# A nanobody against lumazine synthase

The nanobody covers a patch of loops and helices on bacterial 6,7-dimethyl-8-ribityllumazine synthase, where exposed backbone lies among aromatic, aliphatic and acidic side chains.

Target sequence: MSKQTNKTFEGKRDGAGLTIAIAVSRFHSAITKKLLESAKSCLMRHDVTEEEIHVAWVSGAFELPQAVHALAQTGRYDGILPLGCVIRGETPHFDYICQAMTMGITKLSLESDIPIVFGVLTTDTLEQAWARAGLESDKGIEAAEALLDLIHVIRAIQSS

Starting nanobody: QVQLVESGGGLVQAGGSLRLSCAASGATIKFSERTWFRQAPGKEREFVAAVNWKTGRTTYLPSVKGRFTISRDNAKNTVYLQMSSLKPEDTAVYYCGGYENRDGLYYGDDYYWGQGTQVTVSS

Co-folded model of the target and the binder:
């Protein structure tokens, strides 16, 4: 019999019994719709029921932290998945939007008891965004899996 | 004002080839990227290919990779889609798209679409 248990906290991709909120921005909607469908399909494949996946649409990535905050305040969700797409243009606008959005989501993830991951594409080109929205990889799937893993890692830590 | 006009569609036998063209007009518009989408009856419009206008980098829908080639002619402001080894499942209306990022716009139209050209692949 083992005398020692190494404390290793690992996640798992098990969505049974979970309620998940997705906050998704409309800007670049062809891409963000694809991310949303990929994330929903992934969550359902891991046993989150479709009824327990709640979606909130906002205009752009800058509004994502406010939507995530409102969703977290309800107390209904086991995890929150912000999805979006920001593509660099000619001016520093991209840098300010990405920084504000990322800092806002990061702050919420640390201040909330609810796991929150980062599912927003921030790319230099449209081609790069599409490559990551299902053509070479799928950020919607990756973020959904990361959210499920994070939920279970945090639960394992807290139950120890 | 800005117009994207597709041409080159038609009926082709399975295994055949077809070249689509999309000319852009509207003297002041410089798209940063050009795309092809397609829509089969009863299905949603799906991404086919994109080319970055500055760098020439491309990306493709996995099911057409190796069979389709997107290319550009900067002087003619024209994008092409060379389609080879065509299959009946490639049957769709093909739409040319143009993307222009207008810094500082959350909600403006960054995408422009053509009217579409029909491609029919017979078995």
């Amino acid at each position: 019999m083992s005398k020692q248990t190494n404390k290793t906290f690992e996640g798992k991709r098990d969505g049974a019994g979970l309620t998940i909120a997705i906050a998704v921005s409309r800007f670049h909607s062809a891409i963000t719709k694809k991310l949303l469908e990929s994330a929903k399909s992934c969550l359902m494949r891991h046993d989150v029921t479709e009824e327990e996946i709640h979606v909130a649409w906002v205009s752009g990535a800058f509004e994502l932290p406010q939507a995530v905050h409102a969703l977290a305040q309800t107390g209904r969700y086991d995890g929150i998945l912000p999805l979006g797409c920001v593509i660099r243009g000619e001016t520093p606008h991209f840098d300010y939007i990405c920084q504000a959005m990322t800092m806002g989501i990061t702050k919420l993830s640390l201040e909330s008891d609810i796991p929150i991951v980062f599912g927003v594409l921030t790319t230099d080109t449209l081609e790069q965004a599409w490559a990551r929205a299902g053509l070479e990889s799928d950020k919607g799937i990756e973020a959904a899996e990361a959210l499920l893993d994070l939920i279970h890692v945090i639960r394992a830590i807290q139950s120890s | 004002q800005v117009q994207l006009v597709e041409s080159g569609g038609g009926l082709v036998q399975a295994g055949g080839s077809l070249r689509l063209s999309c000319a852009a007009s509207g003297a002041t518009i410089k798209f940063s990227e050009r795309t092809w989408f397609r829509q089969a009856p009863g299905k949603e419009r799906e991404f086919v290919a994109a080319v970055n206008w500055k760098t020439g980098r491309t990306t493709y829908l996995p099911s057409v990779k190796g069979r389709f080639t997107i290319s550009r002619d900067n002087a003619k402001n024209t994008v092409y889609l060379q389609m080879s080894s065509l299959k009946p499942e490639d049957t769709a209306v093909y739409y040319c798209g143009g993307y222009e990022n207008r810094d500082g716009l959350y909600y403006g139209d960054d995408y422009y679409w053509g009217q579409g050209t029909q491609v029919t692949v017979s078995s």

All structures and binding outcomes here come from computational prediction, not measurement. Residues are numbered sequentially along each chain, not by an antibody scheme. Each mutation alters the binder, and each mutant is compared with the parent, the best design so far.

## The CDR3 and CDR2 surfaces

Q: G108 in CDR3 only grazes target F27. Could G108D cost the binder some of its grip?

A: No, the predicted grip tightens, and this mutant becomes the parent. D108 lightly touches target F27, H28 and S29, while binder Y106 gains a hydrogen bond to target E63. Replacing flexible glycine may steady the loop.

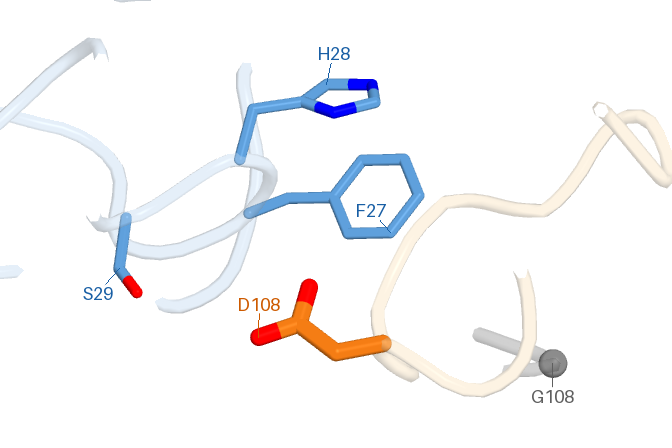
G108D beside target F27, H28 and S29, with the old residue gray, the new one orange and the target's residues blue. Throughout, dashed lines are the polar contacts of just the one model drawn; the text follows the consensus of the predictions, so the two can differ.

Q: T58 in CDR2 makes no lasting target contact. Which tag fits T58A: better, worse or tie?

A: A predicted tie, so the parent stays. Alanine also makes no lasting contact, probably leaving the interface undisturbed.

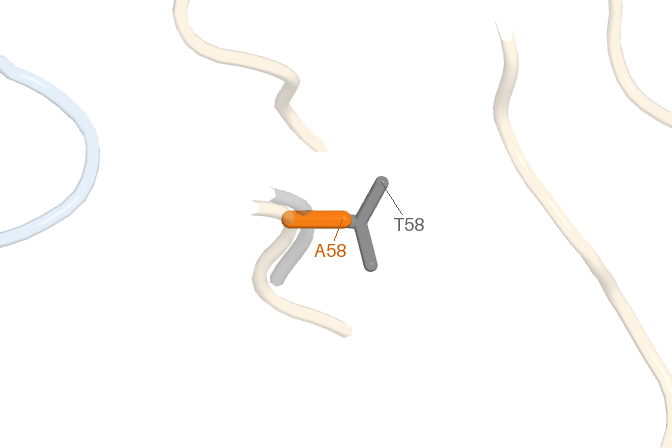
T58A, with no target residue near enough to draw.

Q: D103 in CDR3 rests against target G89, T91 and H93, and its hydrogen bonds include the backbone of E90 and T91. How does D103T look for binding?

A: Very poor: predicted binding deteriorates sharply, and the mutant is dropped. No reliable bound arrangement emerges. Neutral, branched threonine probably cannot engage this target loop as a carboxylate does.

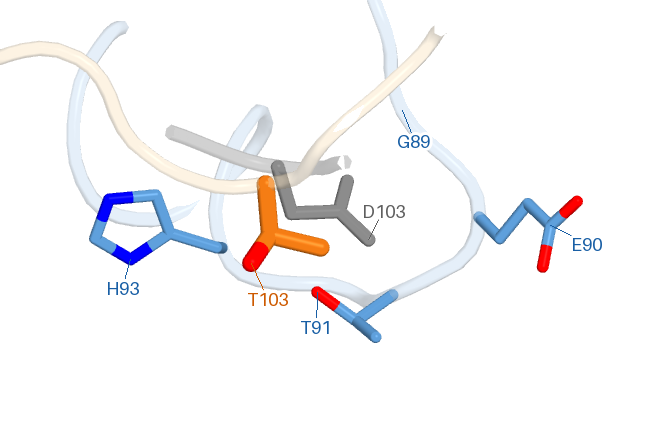
D103T with target G89, E90, T91 and H93.

## Around target E127, H28 and the G89 loop

Q: E33 in CDR1 hydrogen-bonds to the backbone of target L126 and E127, R57 in CDR2 brushes target E127 and Q128, and L105 in CDR3 leans on target I97. Suppose E33Y, R57D and L105M were present. Would this be a poorer binder?

A: Yes, a poorer one is predicted, and the parent stays. Y33 bonds to target E127 but keeps only the L126 backbone bond, D57 puts negative charge near E127, and M105 loses I97. Repulsion and lost packing may both contribute.

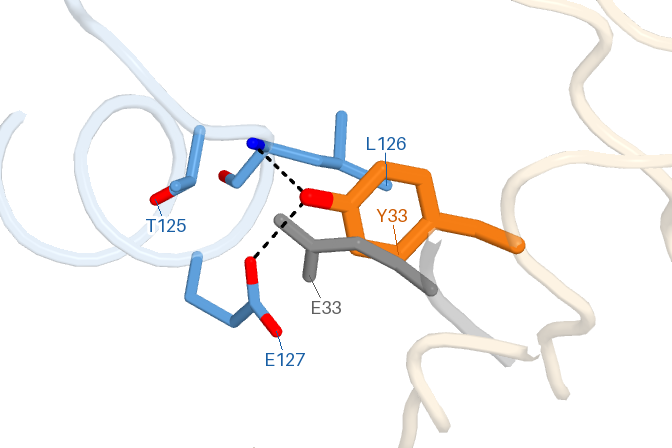
E33Y with target T125, L126 and E127.

Q: T35 in CDR1 grazes target L126, Y99 in CDR3 lies against target H28 and L126, and binder L105 contacts target I97. Could T35S, Y99F and L105F together weaken the grip?

A: Yes, the modelled grip loosens, so none is kept. F99 retains its packing, but S35 loses contact and F105 only skims target F27 and H93. Binder Y111 also loses its hydrogen bond to target H28. No single mutation can be blamed.

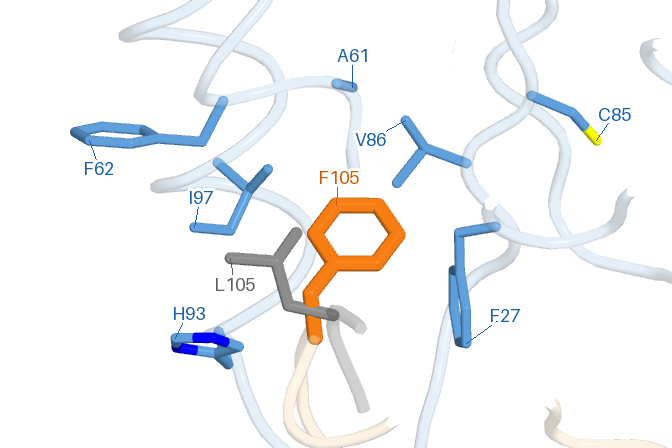
L105F amid target residues including F27, H93 and I97.

Q: In CDR3, Y106 contacts target S59 and G60 and bonds to E63, D110 brushes target F27, and Y111 lies against target H28 and L126, bonding to H28. Is the Y106K, D110Q and Y111F mutant better, worse or tied?

A: Worse, by prediction, and the parent stands. K106 and Q110 merely graze target F27, while F111 keeps only L126. Losing both tyrosines' hydrogen bonds is a plausible cause.

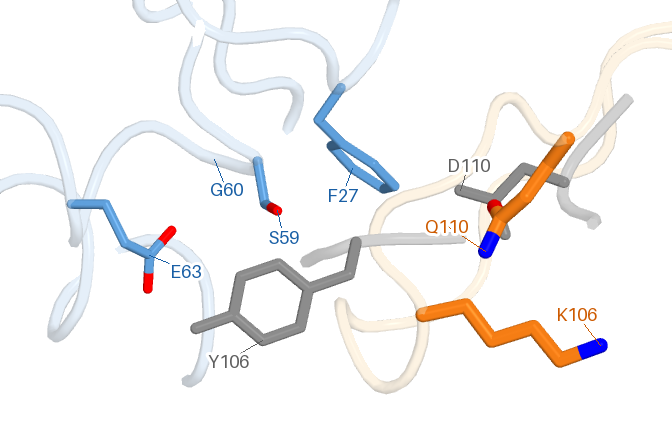
Y106K and D110Q with target F27, S59, G60 and E63.

Q: Binder D103 still hydrogen-bonds to the backbone of target E90 and T91. How does D103F look for binding?

A: Predicted binding is far poorer, with no dependable placement on the target, and the parent remains. Like threonine, phenylalanine lacks the carboxylate that seems to suit this loop, and it adds bulk.

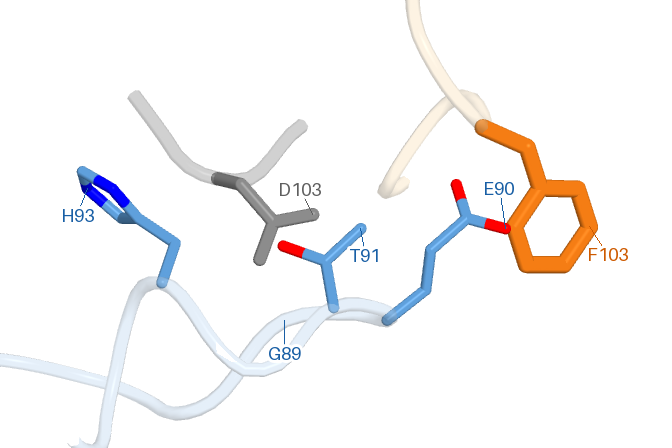
D103F overlaid on the parent's pose, with target G89, E90, T91 and H93.

Q: Binder E33 contacts target T125 and L126 and bonds to the backbone of L126 and E127. Suppose E33D were present. Would binding be poorer?

A: No, it is predicted to be better, and this becomes the parent. D33 keeps both bonds at the start of a target helix, where free backbone NH groups welcome a carboxylate. Its shorter reach may draw CDR2 closer: binder A50 now meets target E127, binder N52 meets target T125, and binder T59 bonds to target E136.

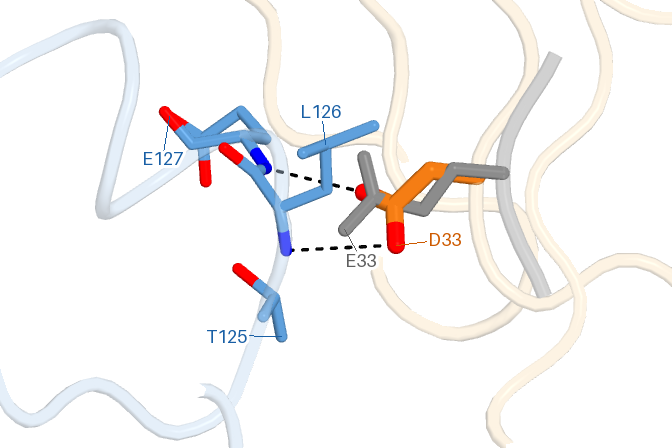
E33D with target T125, L126 and E127.

## CDR3 near target F27 and H28

Q: In CDR3, Y99 rests on target H28 and L126, L105 contacts target H93 and I97, and Y107 skims target F27. Could Y99S, L105I and Y107W cost the binder some grip?

A: Yes, the computed grip loosens greatly, and the mutant is discarded. It finds no trustworthy bound position. Losing the ring at binder position 99 may matter, but this mutant cannot separate the causes.

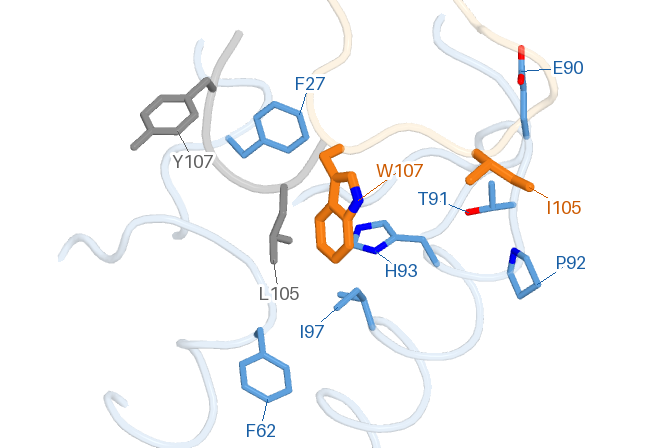
L105I and Y107W overlaid on the parent's pose, near target F27, H93 and I97.

Q: Y99N alone replaces the ring lying against target H28 and L126. Which tag applies: better, worse or tie?

A: Far worse in the prediction, so Y99 stays. Again no reliable complex emerges. Small, polar asparagine probably cannot fill the ring's space, which could also explain the serine mutant.

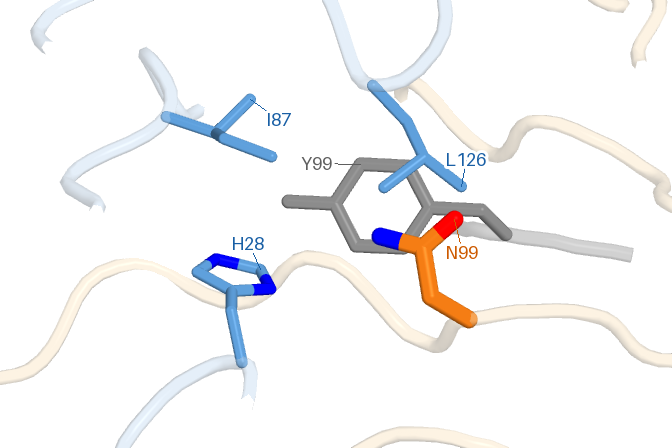
Y99N with target H28, I87 and L126.

Q: Binder T58 now brushes target E127 and E136, binder L105 contacts target H93 and I97, and binder Y107 grazes target F27. How do T58A, L105I and Y107P look together?

A: Promising: predicted binding improves, and all three enter the parent. P107 settles against target R26 and F27, I105 only skims F27, and A58 keeps the same light contacts. Binder T59 gains target A131, although binder N101 and D103 lose bonds to the backbone of target R88 and E90, respectively. Proline may stiffen CDR3 usefully, but its effect is not isolated.

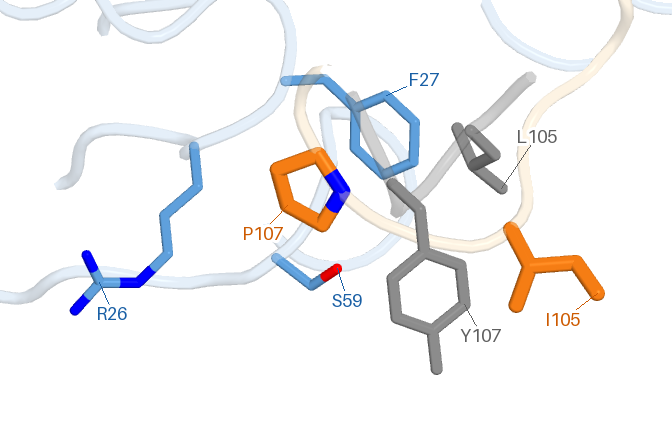
L105I and Y107P with target R26, F27 and S59.

Q: G104 in CDR3 lightly touches target F27. Suppose G104R were present. Would the nanobody become a poorer binder?

A: Yes, a poorer one is expected, and glycine stays. Arginine finds no lasting partner, while binder D103 regains contact with target T91. These contacts do not explain the loss; perhaps the loop needs glycine's flexibility.

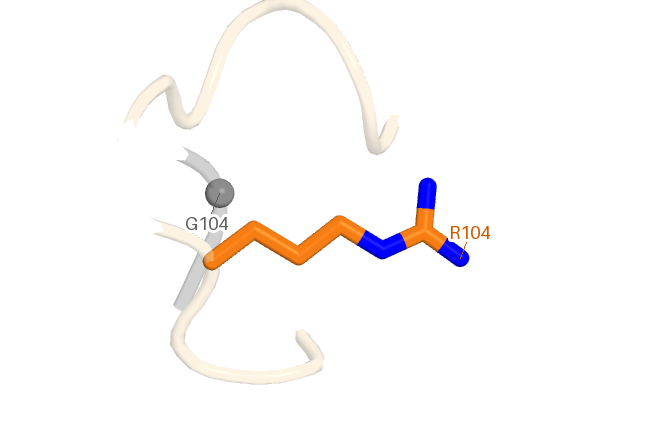
G104R, with no target residue close enough to show.

## CDR1 and CDR2 along the target helix

Q: T55 in CDR2 has no persistent target contact. Would you tag T55S as better, worse or a tie?

A: A computed tie, leaving the parent unchanged. Serine also stays clear of the target, so the missing methyl group probably matters little.

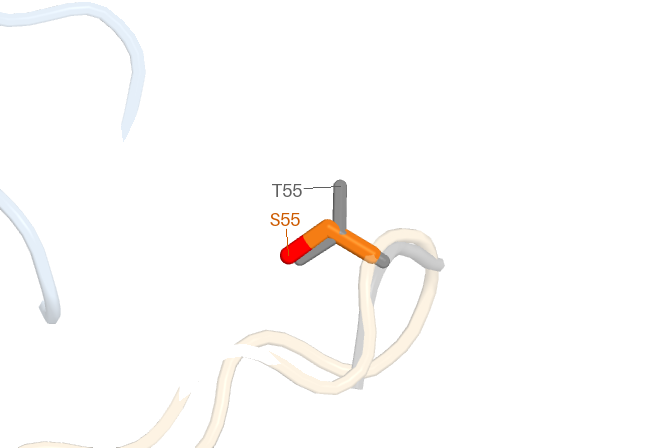
T55S, with no target residue within drawing range.

Q: Binder D33 lies against target L126 and bonds to the backbone of L126 and E127. Could D33E cost this parent some grip?

A: Yes, the predicted grip loosens greatly, and D33 stays. E33 makes both bonds and also touches target T125, so lost contacts do not explain it. Both directions of this swap favor aspartate, suggesting that length matters.

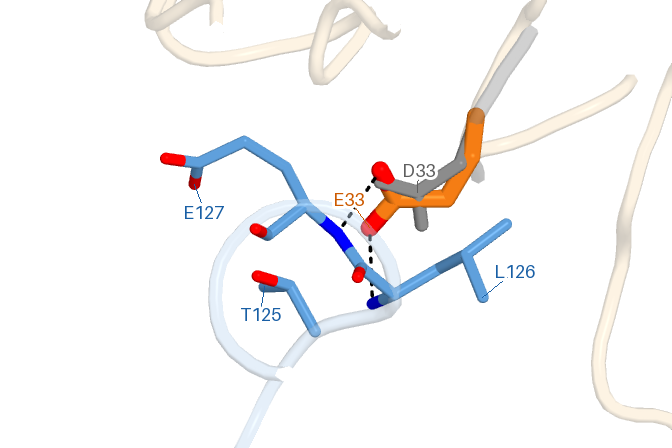
D33E with target T125, L126 and E127.

Q: Binder T59 contacts target E127, A131 and L135 and bonds to E136. Binder Y99 meets target H28, I87 and L126, and binder Y111 meets L126 and bonds to H28. How do T59I, Y99W and Y111F look for binding?

A: Very poor: modelled binding falls steeply, and none is kept. I59 and W99 preserve their packing, but the bonds to target E136 and H28 vanish, and F111 hardly reaches L126. Binder D33 also loses its bond to target E127. Missing hydroxyls, added bulk or both may be responsible.

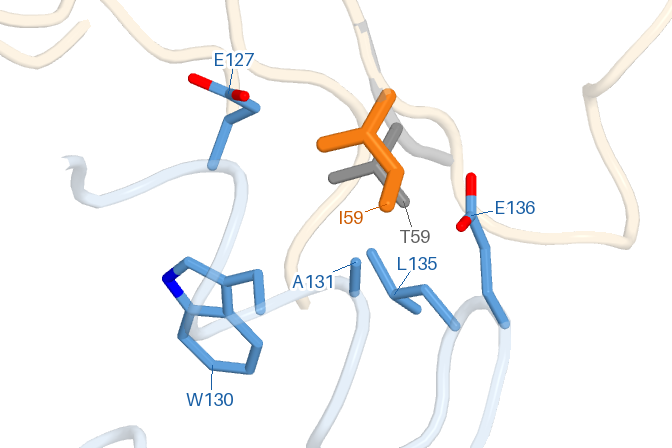
T59I with target E127, W130, A131, L135 and E136.

Q: R57 in CDR2 just brushes target E127. Suppose R57E were present. Would the binder be poorer?

A: Yes, far poorer by prediction, so R57 stays. E57 skims target T125, E127 and Q128. The backbone of binder V51 and N52 gains bonds to E127, but binder D33 loses both bonds to the helix and sits near E127's negative charge. Extra acid here probably disrupts the fit, consistent with the mutant containing R57D.

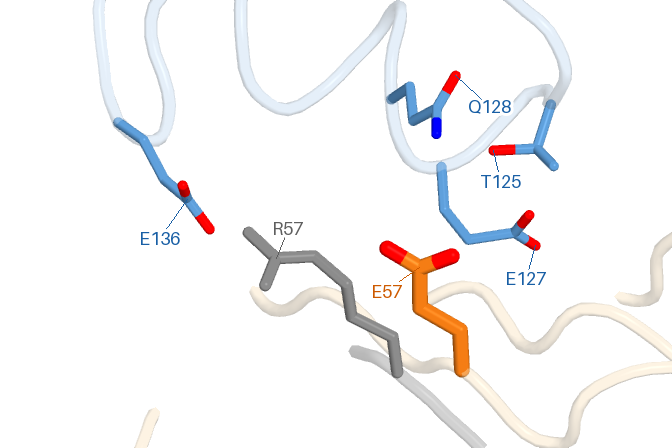
R57E with target T125, E127, Q128 and E136.

## The whole interface

The best design carries E33D, T58A, L105I, Y107P and G108D, and is predicted to bind far better than the starting nanobody.

Final sequence: QVQLVESGGGLVQAGGSLRLSCAASGATIKFSDRTWFRQAPGKEREFVAAVNWKTGRATYLPSVKGRFTISRDNAKNTVYLQMSSLKPEDTAVYYCGGYENRDGIYPDDDYYWGQGTQVTVSS

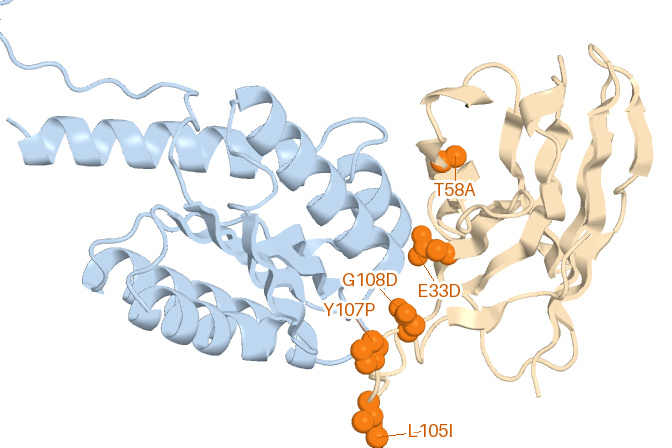
The final complex, with the target pale blue, the binder pale orange and side chains that differ from the start as orange spheres.

The predictions favor a short carboxylate at binder position 33, facing the backbone of target L126 and E127, and aspartate at 108, which ultimately bonds to target S29. They favor tyrosine at binder 99 against target H28, I87 and L126. Combined mutations give less direct support to binder Y111 bonding to target H28, binder T59 bonding to target E136, and binder P107 against target R26 and F27. Framework F37, F47 and P62, never varied, provide hydrophobic cover for target W130 and L135.

The predictions argue against acid at binder position 57, a longer side chain at 33, a small polar one at 99 and arginine at 104. Replacing binder D103 is also costly where tested, although its contacts fade in the final design. Binder positions 55 and 58 tolerate the small substitutions tried.